Scientist: The target is tubulin polymerization promoting protein from Clupeocephala, possibly just one domain of it: MLYFSLLTALEEAFRRFAIHGDTRATGKEMHGKNWSKLCKDCGVIDGKSITLTDVDIVFSKVKKKSARNITYDEFKTALAELARKKYKDKTGEERLRN

The starting design is an 81-residue minibinder: DENEEEEERNYAGLIRLFIMMLEAEESGDYEKLVEEFKKMVKKVKSPEVERALSAALIAFLRDQGQEELAREFEEYLRERQ

How does it sit?

Colleague: Mostly along its first helix. Binder Leu14, Ile15, Phe18, Ile19 and Leu22 cover a hydrophobic surface that includes target Leu6, Leu10, Phe17, Leu38 and Leu79. One end of that helix meets target Arg16, Lys37 and Asp41, and the other reaches target Lys86 and Tyr87. The binder's third helix rests against the target's N-terminus. All structures and effects here come from computer prediction, not measurement.

Scientist: Should I expect F18M+I19A to boost binding?

Colleague: No, expect a decline. Binder Phe18 lies against target Leu7, Leu10 and Leu79, and binder Ile19 against that same Leu79. The variant has no reliable modelled pose, so its contacts can't be read. Losing hydrophobic bulk at two neighbouring positions may be the cause.

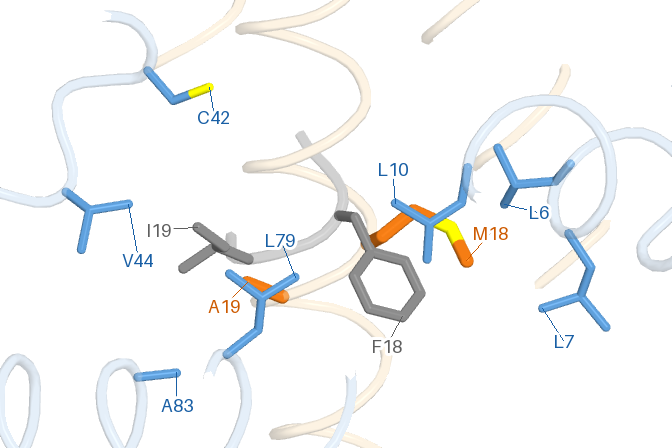
F18M+I19A near target Leu7, Leu10 and Leu79, with old side chains gray, new ones orange and target residues blue. Here and below, any dashes link polar atoms that lie close in one sampled model; the discussion ignores those that don't recur across predictions.

Scientist: What's the verdict on E7T+F18W+A59V?

Colleague: Neutral, with predicted binding about unchanged. Binder Thr7 still touches target Arg16, without glutamate's salt bridge. Binder Trp18 keeps phenylalanine's partners and adds target Leu6, while binder Val59 loses target Leu2 and Tyr3. Gains and losses may cancel, and the starting design stays.

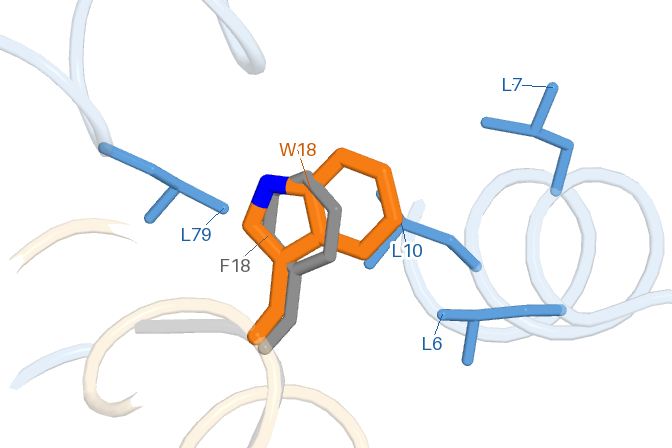
F18W beside target Leu6, Leu7, Leu10 and Leu79.

Scientist: Tell me whether the E8H+Y11D variant gains or loses affinity.

Colleague: It gains predicted affinity and becomes the current lead. Binder Glu8 pairs with target Lys37 and His20 but sits near the like-charged target Asp41. Histidine instead hydrogen-bonds to Asp41 and packs against target Phe17. Binder Asp11 gives up tyrosine's hydrogen bond to target Glu12 for a salt bridge with target Arg16. Both plausibly match the local charges better, though I can't divide the credit.

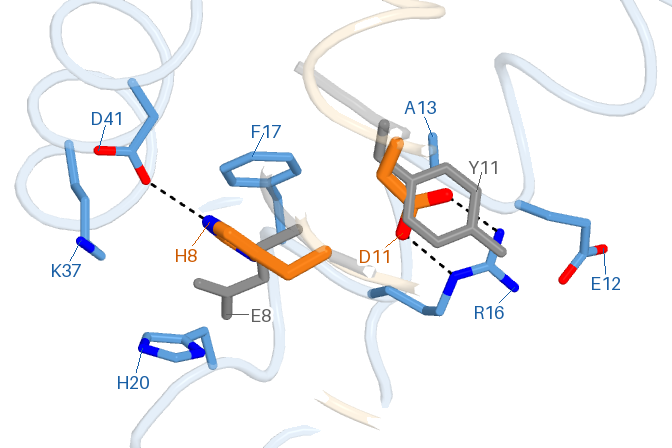
E8H+Y11D with target Glu12, Arg16, Phe17 and Asp41.

Scientist: Could you check whether H8I+D11Q+R16D gives the target a stronger partner than the current lead?

Colleague: No, a much weaker one is predicted. Binder Ile8 can't hydrogen-bond to target Asp41, and neutral binder Gln11 loses the salt bridge to target Arg16. The binder's own Arg16, previously near target Lys86, becomes an aspartate that only grazes target Cys42. The two lost polar links are plausible causes.

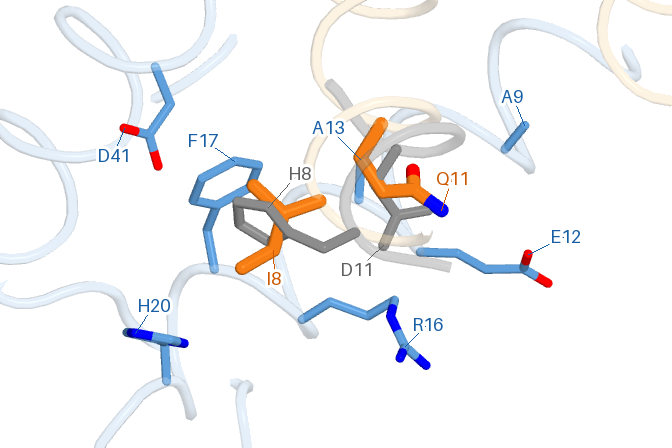
H8I+D11Q near target Arg16, Phe17 and Asp41.

Scientist: Does F60K confer improved recognition of the target?

Colleague: No, predicted recognition is essentially unaffected. Binder Phe60, on the third helix, leans on target Tyr3, whereas lysine finds no lasting partner. That suggests the ring contributes little.

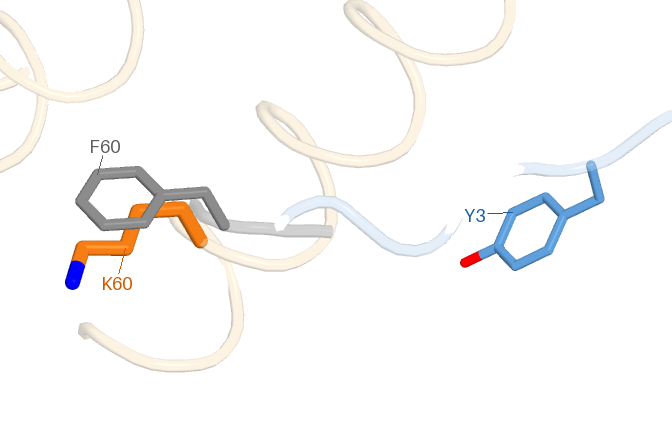
F60K beside target Tyr3.

Scientist: How's binding affected by F18I+M21I?

Colleague: It isn't, really, in the prediction. Binder Ile18 keeps target Leu10 but exchanges Leu7 and Leu79 for Leu2. Binder residue 21 also moves to target Leu2, from Leu6. This leucine-rich patch seems to accept different hydrophobic shapes.

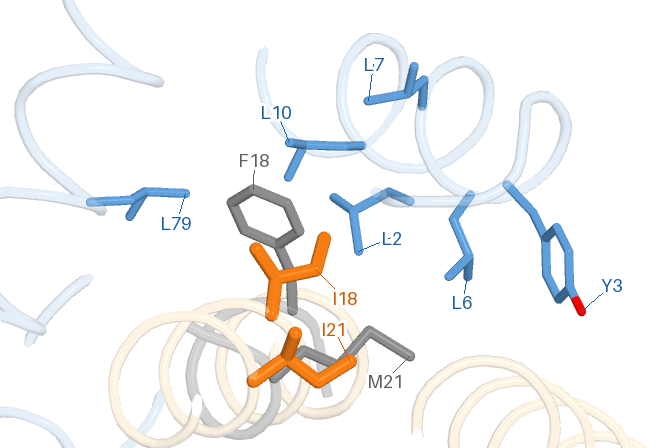
F18I+M21I among target Leu2, Leu6, Leu10 and Leu79.

Scientist: Should I expect E7L to boost binding?

Colleague: No, expect no real change. Binder Leu7 still lies against target Arg16, but without the salt bridge. That bridge looks dispensable, perhaps because binder Asp11 already pairs with the same arginine.

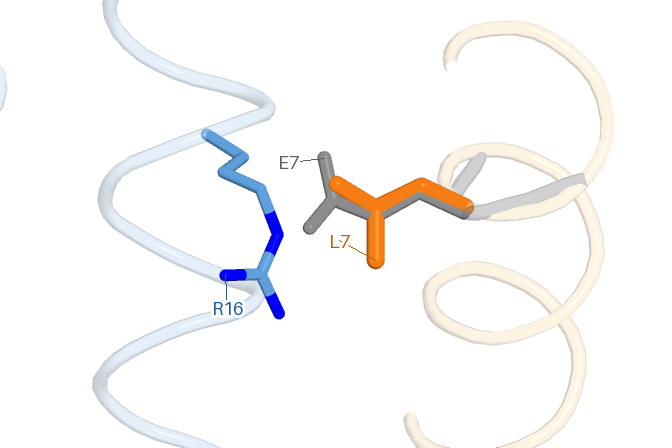
E7L beside target Arg16.

Scientist: What's the verdict on L22I?

Colleague: Unfavourable, with weaker predicted binding. Binder Ile22 keeps leucine's contacts with target Leu79 and Ala80 and adds Ala83. Nearby, however, binder Glu23 loses a salt bridge to target Lys86, and binder Glu26 leaves target Tyr87. Branching closer to the backbone may unsettle this end of the helix.

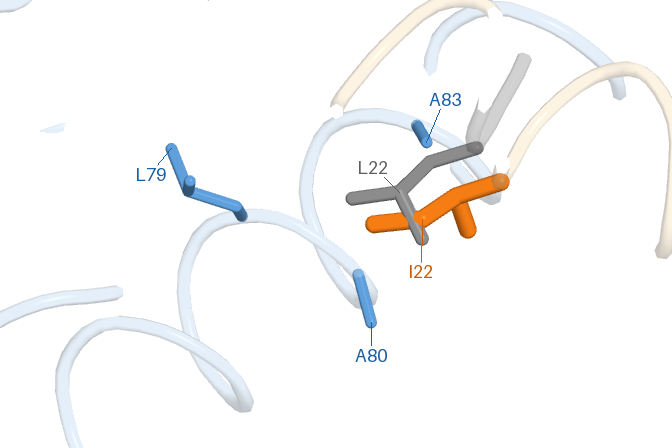
L22I against target Leu79, Ala80 and Ala83.

Scientist: Does the E7Q+F18Y+D63N variant gain or lose affinity?

Colleague: It gains predicted affinity, and all three mutations enter the current lead. Binder Gln7 touches target Arg16 without a salt bridge. Binder Tyr18 keeps target Leu10 and Leu79 but loses Leu7. Binder residue 63 goes from brushing target Tyr3 to no stable contact. These contacts don't explain the gain, and no single mutation can be credited.

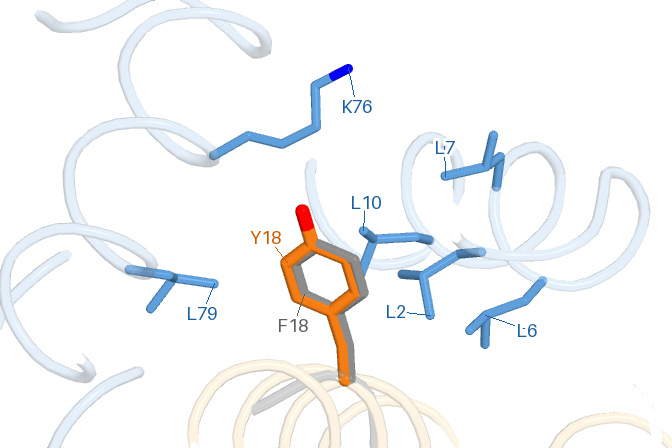
F18Y near target Leu7, Leu10, Lys76 and Leu79.

Scientist: Would D11H+A12D+I15M give the target a stronger partner?

Colleague: No, a weaker one is predicted. Binder His11 loses the salt bridge to target Arg16, and binder His8 loses its hydrogen bond to target Asp41. Binder Asp12, like alanine, hardly engages the target. Binder Met15 keeps isoleucine's hydrophobic contacts and adds target Leu10. The same two polar links have gone missing in another decline, which suggests they matter.

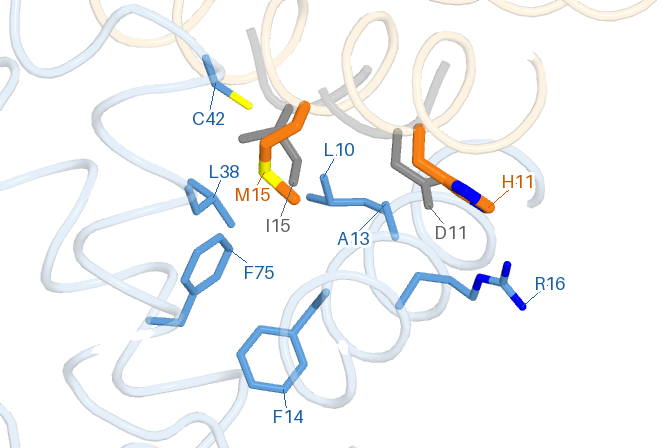
D11H+I15M with target Leu10, Ala13, Arg16 and Leu38.

Scientist: Does H8D improve recognition of the target?

Colleague: No, predicted recognition worsens. Binder Asp8 hydrogen-bonds to target His20, giving up histidine's contacts with target Phe17 and Asp41. This lone mutation supports histidine here, probably because its ring can both pack and donate a hydrogen bond, while an acid would repel target Asp41.

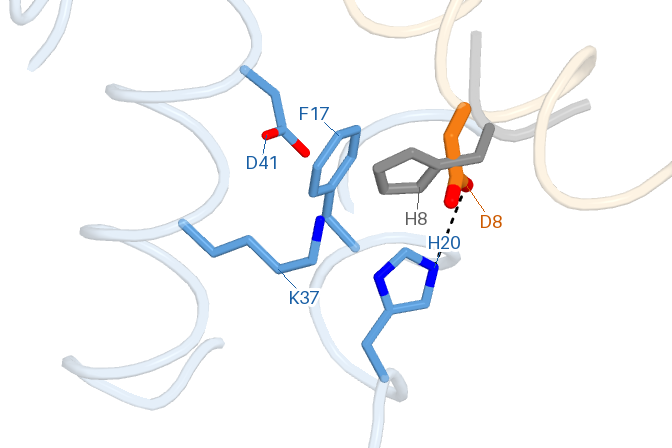
H8D near target Phe17, His20, Lys37 and Asp41.

Scientist: How's binding affected by E23Y+S27M+N63W?

Colleague: Negatively, by prediction. Binder Tyr23 abandons target Ala83 and the salt bridge with Lys86 to lie against Tyr87. Binder Met27 loses serine's contact with that tyrosine. Binder Trp63 newly reaches target Tyr3 and Phe4, apparently without making up for the rest.

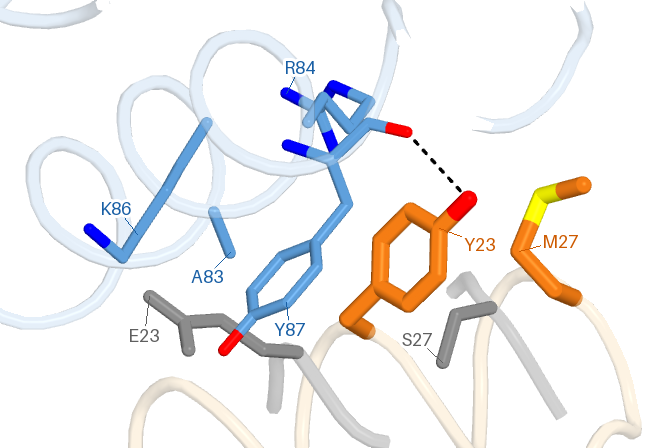
E23Y+S27M near target Ala83, Lys86 and Tyr87.

Scientist: Should I expect R16G+I19L+L22I to boost binding?

Colleague: No, expect a decline. Binder Gly16 removes a positive charge near target Lys86, but glycine tends to destabilize helices. Binder Leu19 keeps target Leu79 and trades Val44 for Ala83, which binder Ile22 also picks up. L22I is already unfavourable alone, so it may account for the loss.

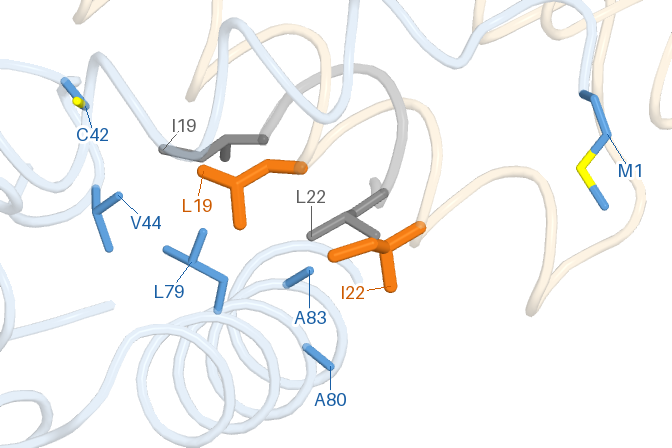
I19L+L22I with target Val44, Leu79, Ala80 and Ala83.

Scientist: What's the verdict on F60I?

Colleague: Favourable. Predicted binding improves, making this the current lead. By now binder Phe60 only skims target Tyr3, whereas isoleucine packs against both Tyr3 and Leu6. Binder Ala55 also gains target Met1. A compact hydrophobic side chain seems to seat the third helix better than either phenylalanine or lysine.

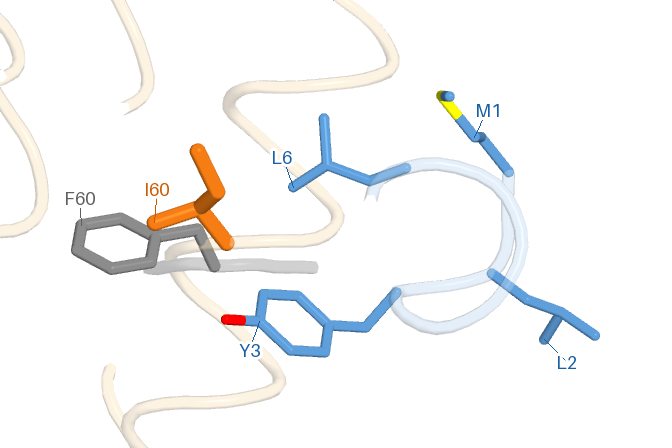
F60I beside target Met1, Leu2, Tyr3 and Leu6.

Scientist: Tell me whether the E23V+A59S variant gains or loses affinity.

Colleague: Neither; predicted affinity is about the same. Binder Val23 keeps target Ala83 but loses Lys86. Binder Ser59 hydrogen-bonds to the backbone of target Tyr3, where alanine makes only glancing contact. Either both mutations are mild or they offset each other.

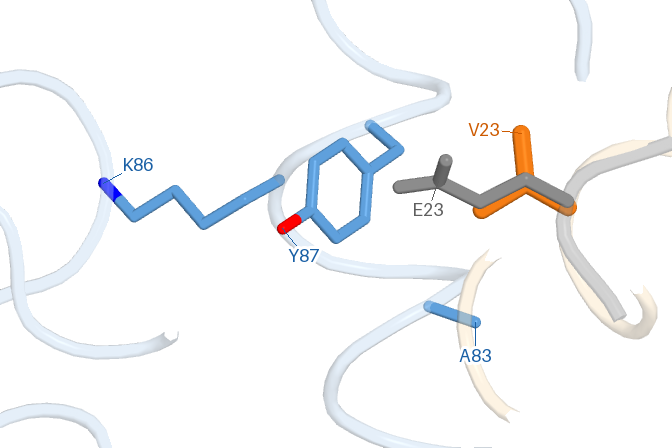
E23V near target Ala83, Lys86 and Tyr87.

Scientist: Could you check whether E23Y+A56M makes a stronger partner than the current lead?

Colleague: No, the prediction is a far weaker one. Binder Tyr23 again leaves target Ala83 and Lys86 for Tyr87, which binder Glu26 and Ser27 no longer touch. Binder Met56 presses on target Leu6, which alanine only brushes, and binder Ala55 loses target Met1. Extra bulk may displace neighbours at both sites.

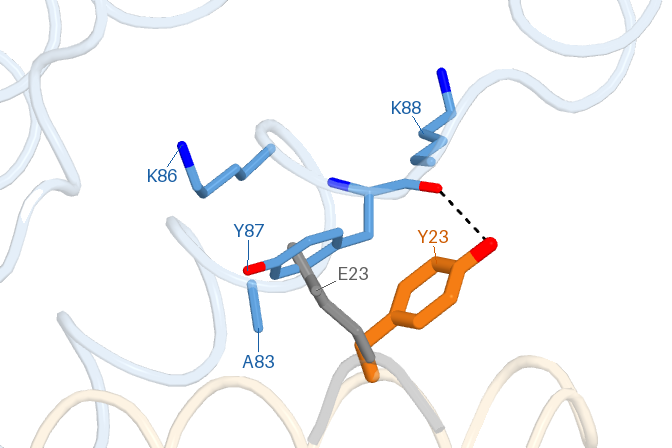
E23Y among target Ala83, Lys86, Tyr87 and Lys88.

Scientist: Does L22K+A59R confer improved recognition?

Colleague: No, predicted recognition worsens sharply. Binder Leu22 packs against target Leu79, Ala80 and Ala83, while lysine loses the leucine and scarcely reaches the alanines. Binder Arg59 settles against target Leu2. A charge on the nonpolar patch around position 22 is a likely liability, though the arginine may contribute.

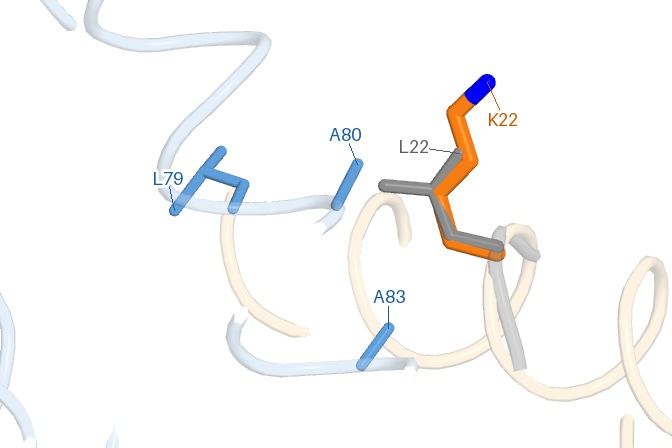
L22K facing target Leu79, Ala80 and Ala83.

Scientist: How's binding affected by A56V?

Colleague: Negatively, in the model. Binder Ala56 lightly touches target Met1 and Leu6, and valine packs more firmly on Leu6. Contacts alone don't explain the loss, but together with the methionine variant it suggests there is little room here.

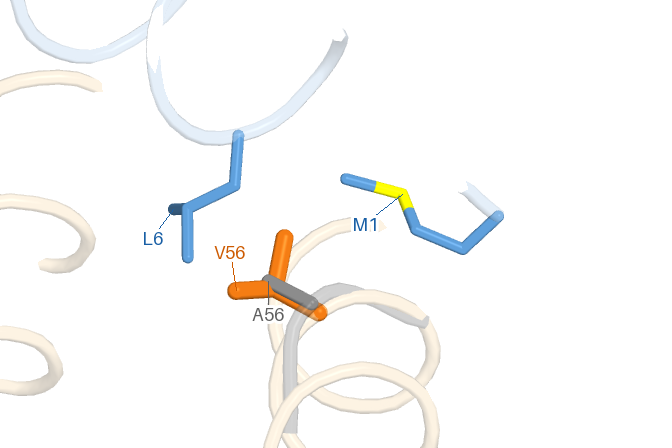
A56V beside target Met1 and Leu6.

Scientist: Should I expect I15V to boost binding?

Colleague: No, expect little change. Binder Val15 loses target Ala13 and Phe17 but keeps Leu38, Cys42, Phe75 and Leu79. That remaining hydrophobic contact appears sufficient, and the current lead keeps isoleucine.

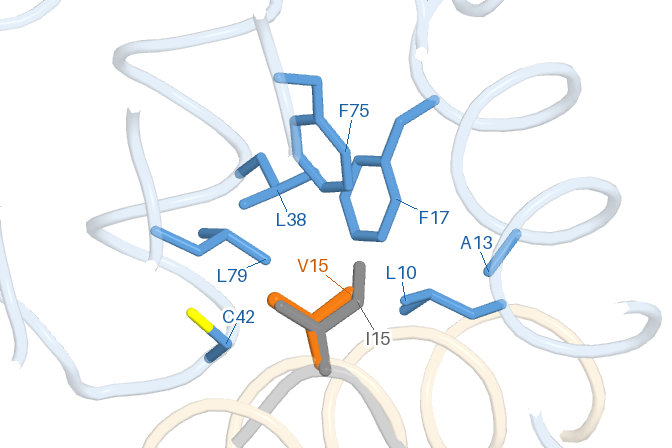
I15V among target Ala13, Phe17, Leu38, Cys42, Phe75 and Leu79.

Scientist: Which design is best overall?

Colleague: The one carrying E7Q+E8H+Y11D+F18Y+F60I+D63N. Its predicted binding is far better than the starting design's, and its interface is modelled with confidence.

Its sequence is: DENEEEQHRNDAGLIRLYIMMLEAEESGDYEKLVEEFKKMVKKVKSPEVERALSAALIAILRNQGQEELAREFEEYLRERQ

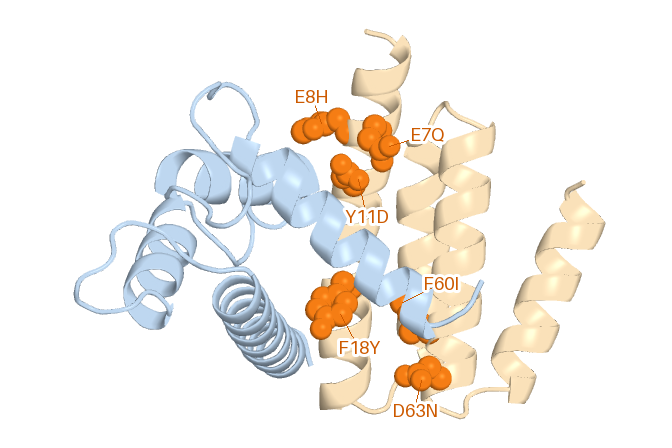
The final complex, with the target pale blue, the binder pale orange and side chains that differ from the start as orange spheres.

Scientist: So what does this target want from a binder?

Colleague: The predictions favor a helix with a hydrophobic middle, formed by binder positions 14, 15, 18, 19 and 22, covering the target surface around Leu10, Leu38 and Leu79. Position 15 accepts isoleucine or valine, and position 18 appears to take several large hydrophobic or aromatic side chains. Position 22 prefers leucine, even over isoleucine.

At the polar end, they favor binder His8 against target Phe17 and Asp41, and binder Asp11 paired with target Arg16, while position 7 needs no charge. On the third helix, they favor isoleucine at 60 against target Tyr3 and Leu6, with a small alanine at 56.

They argue against an acid at binder position 8 or anything larger than alanine at 56. On evidence from combined mutations only, also avoid removing the acid at 11, shrinking 18 and 19 together, or placing lysine at 22 or tyrosine at 23.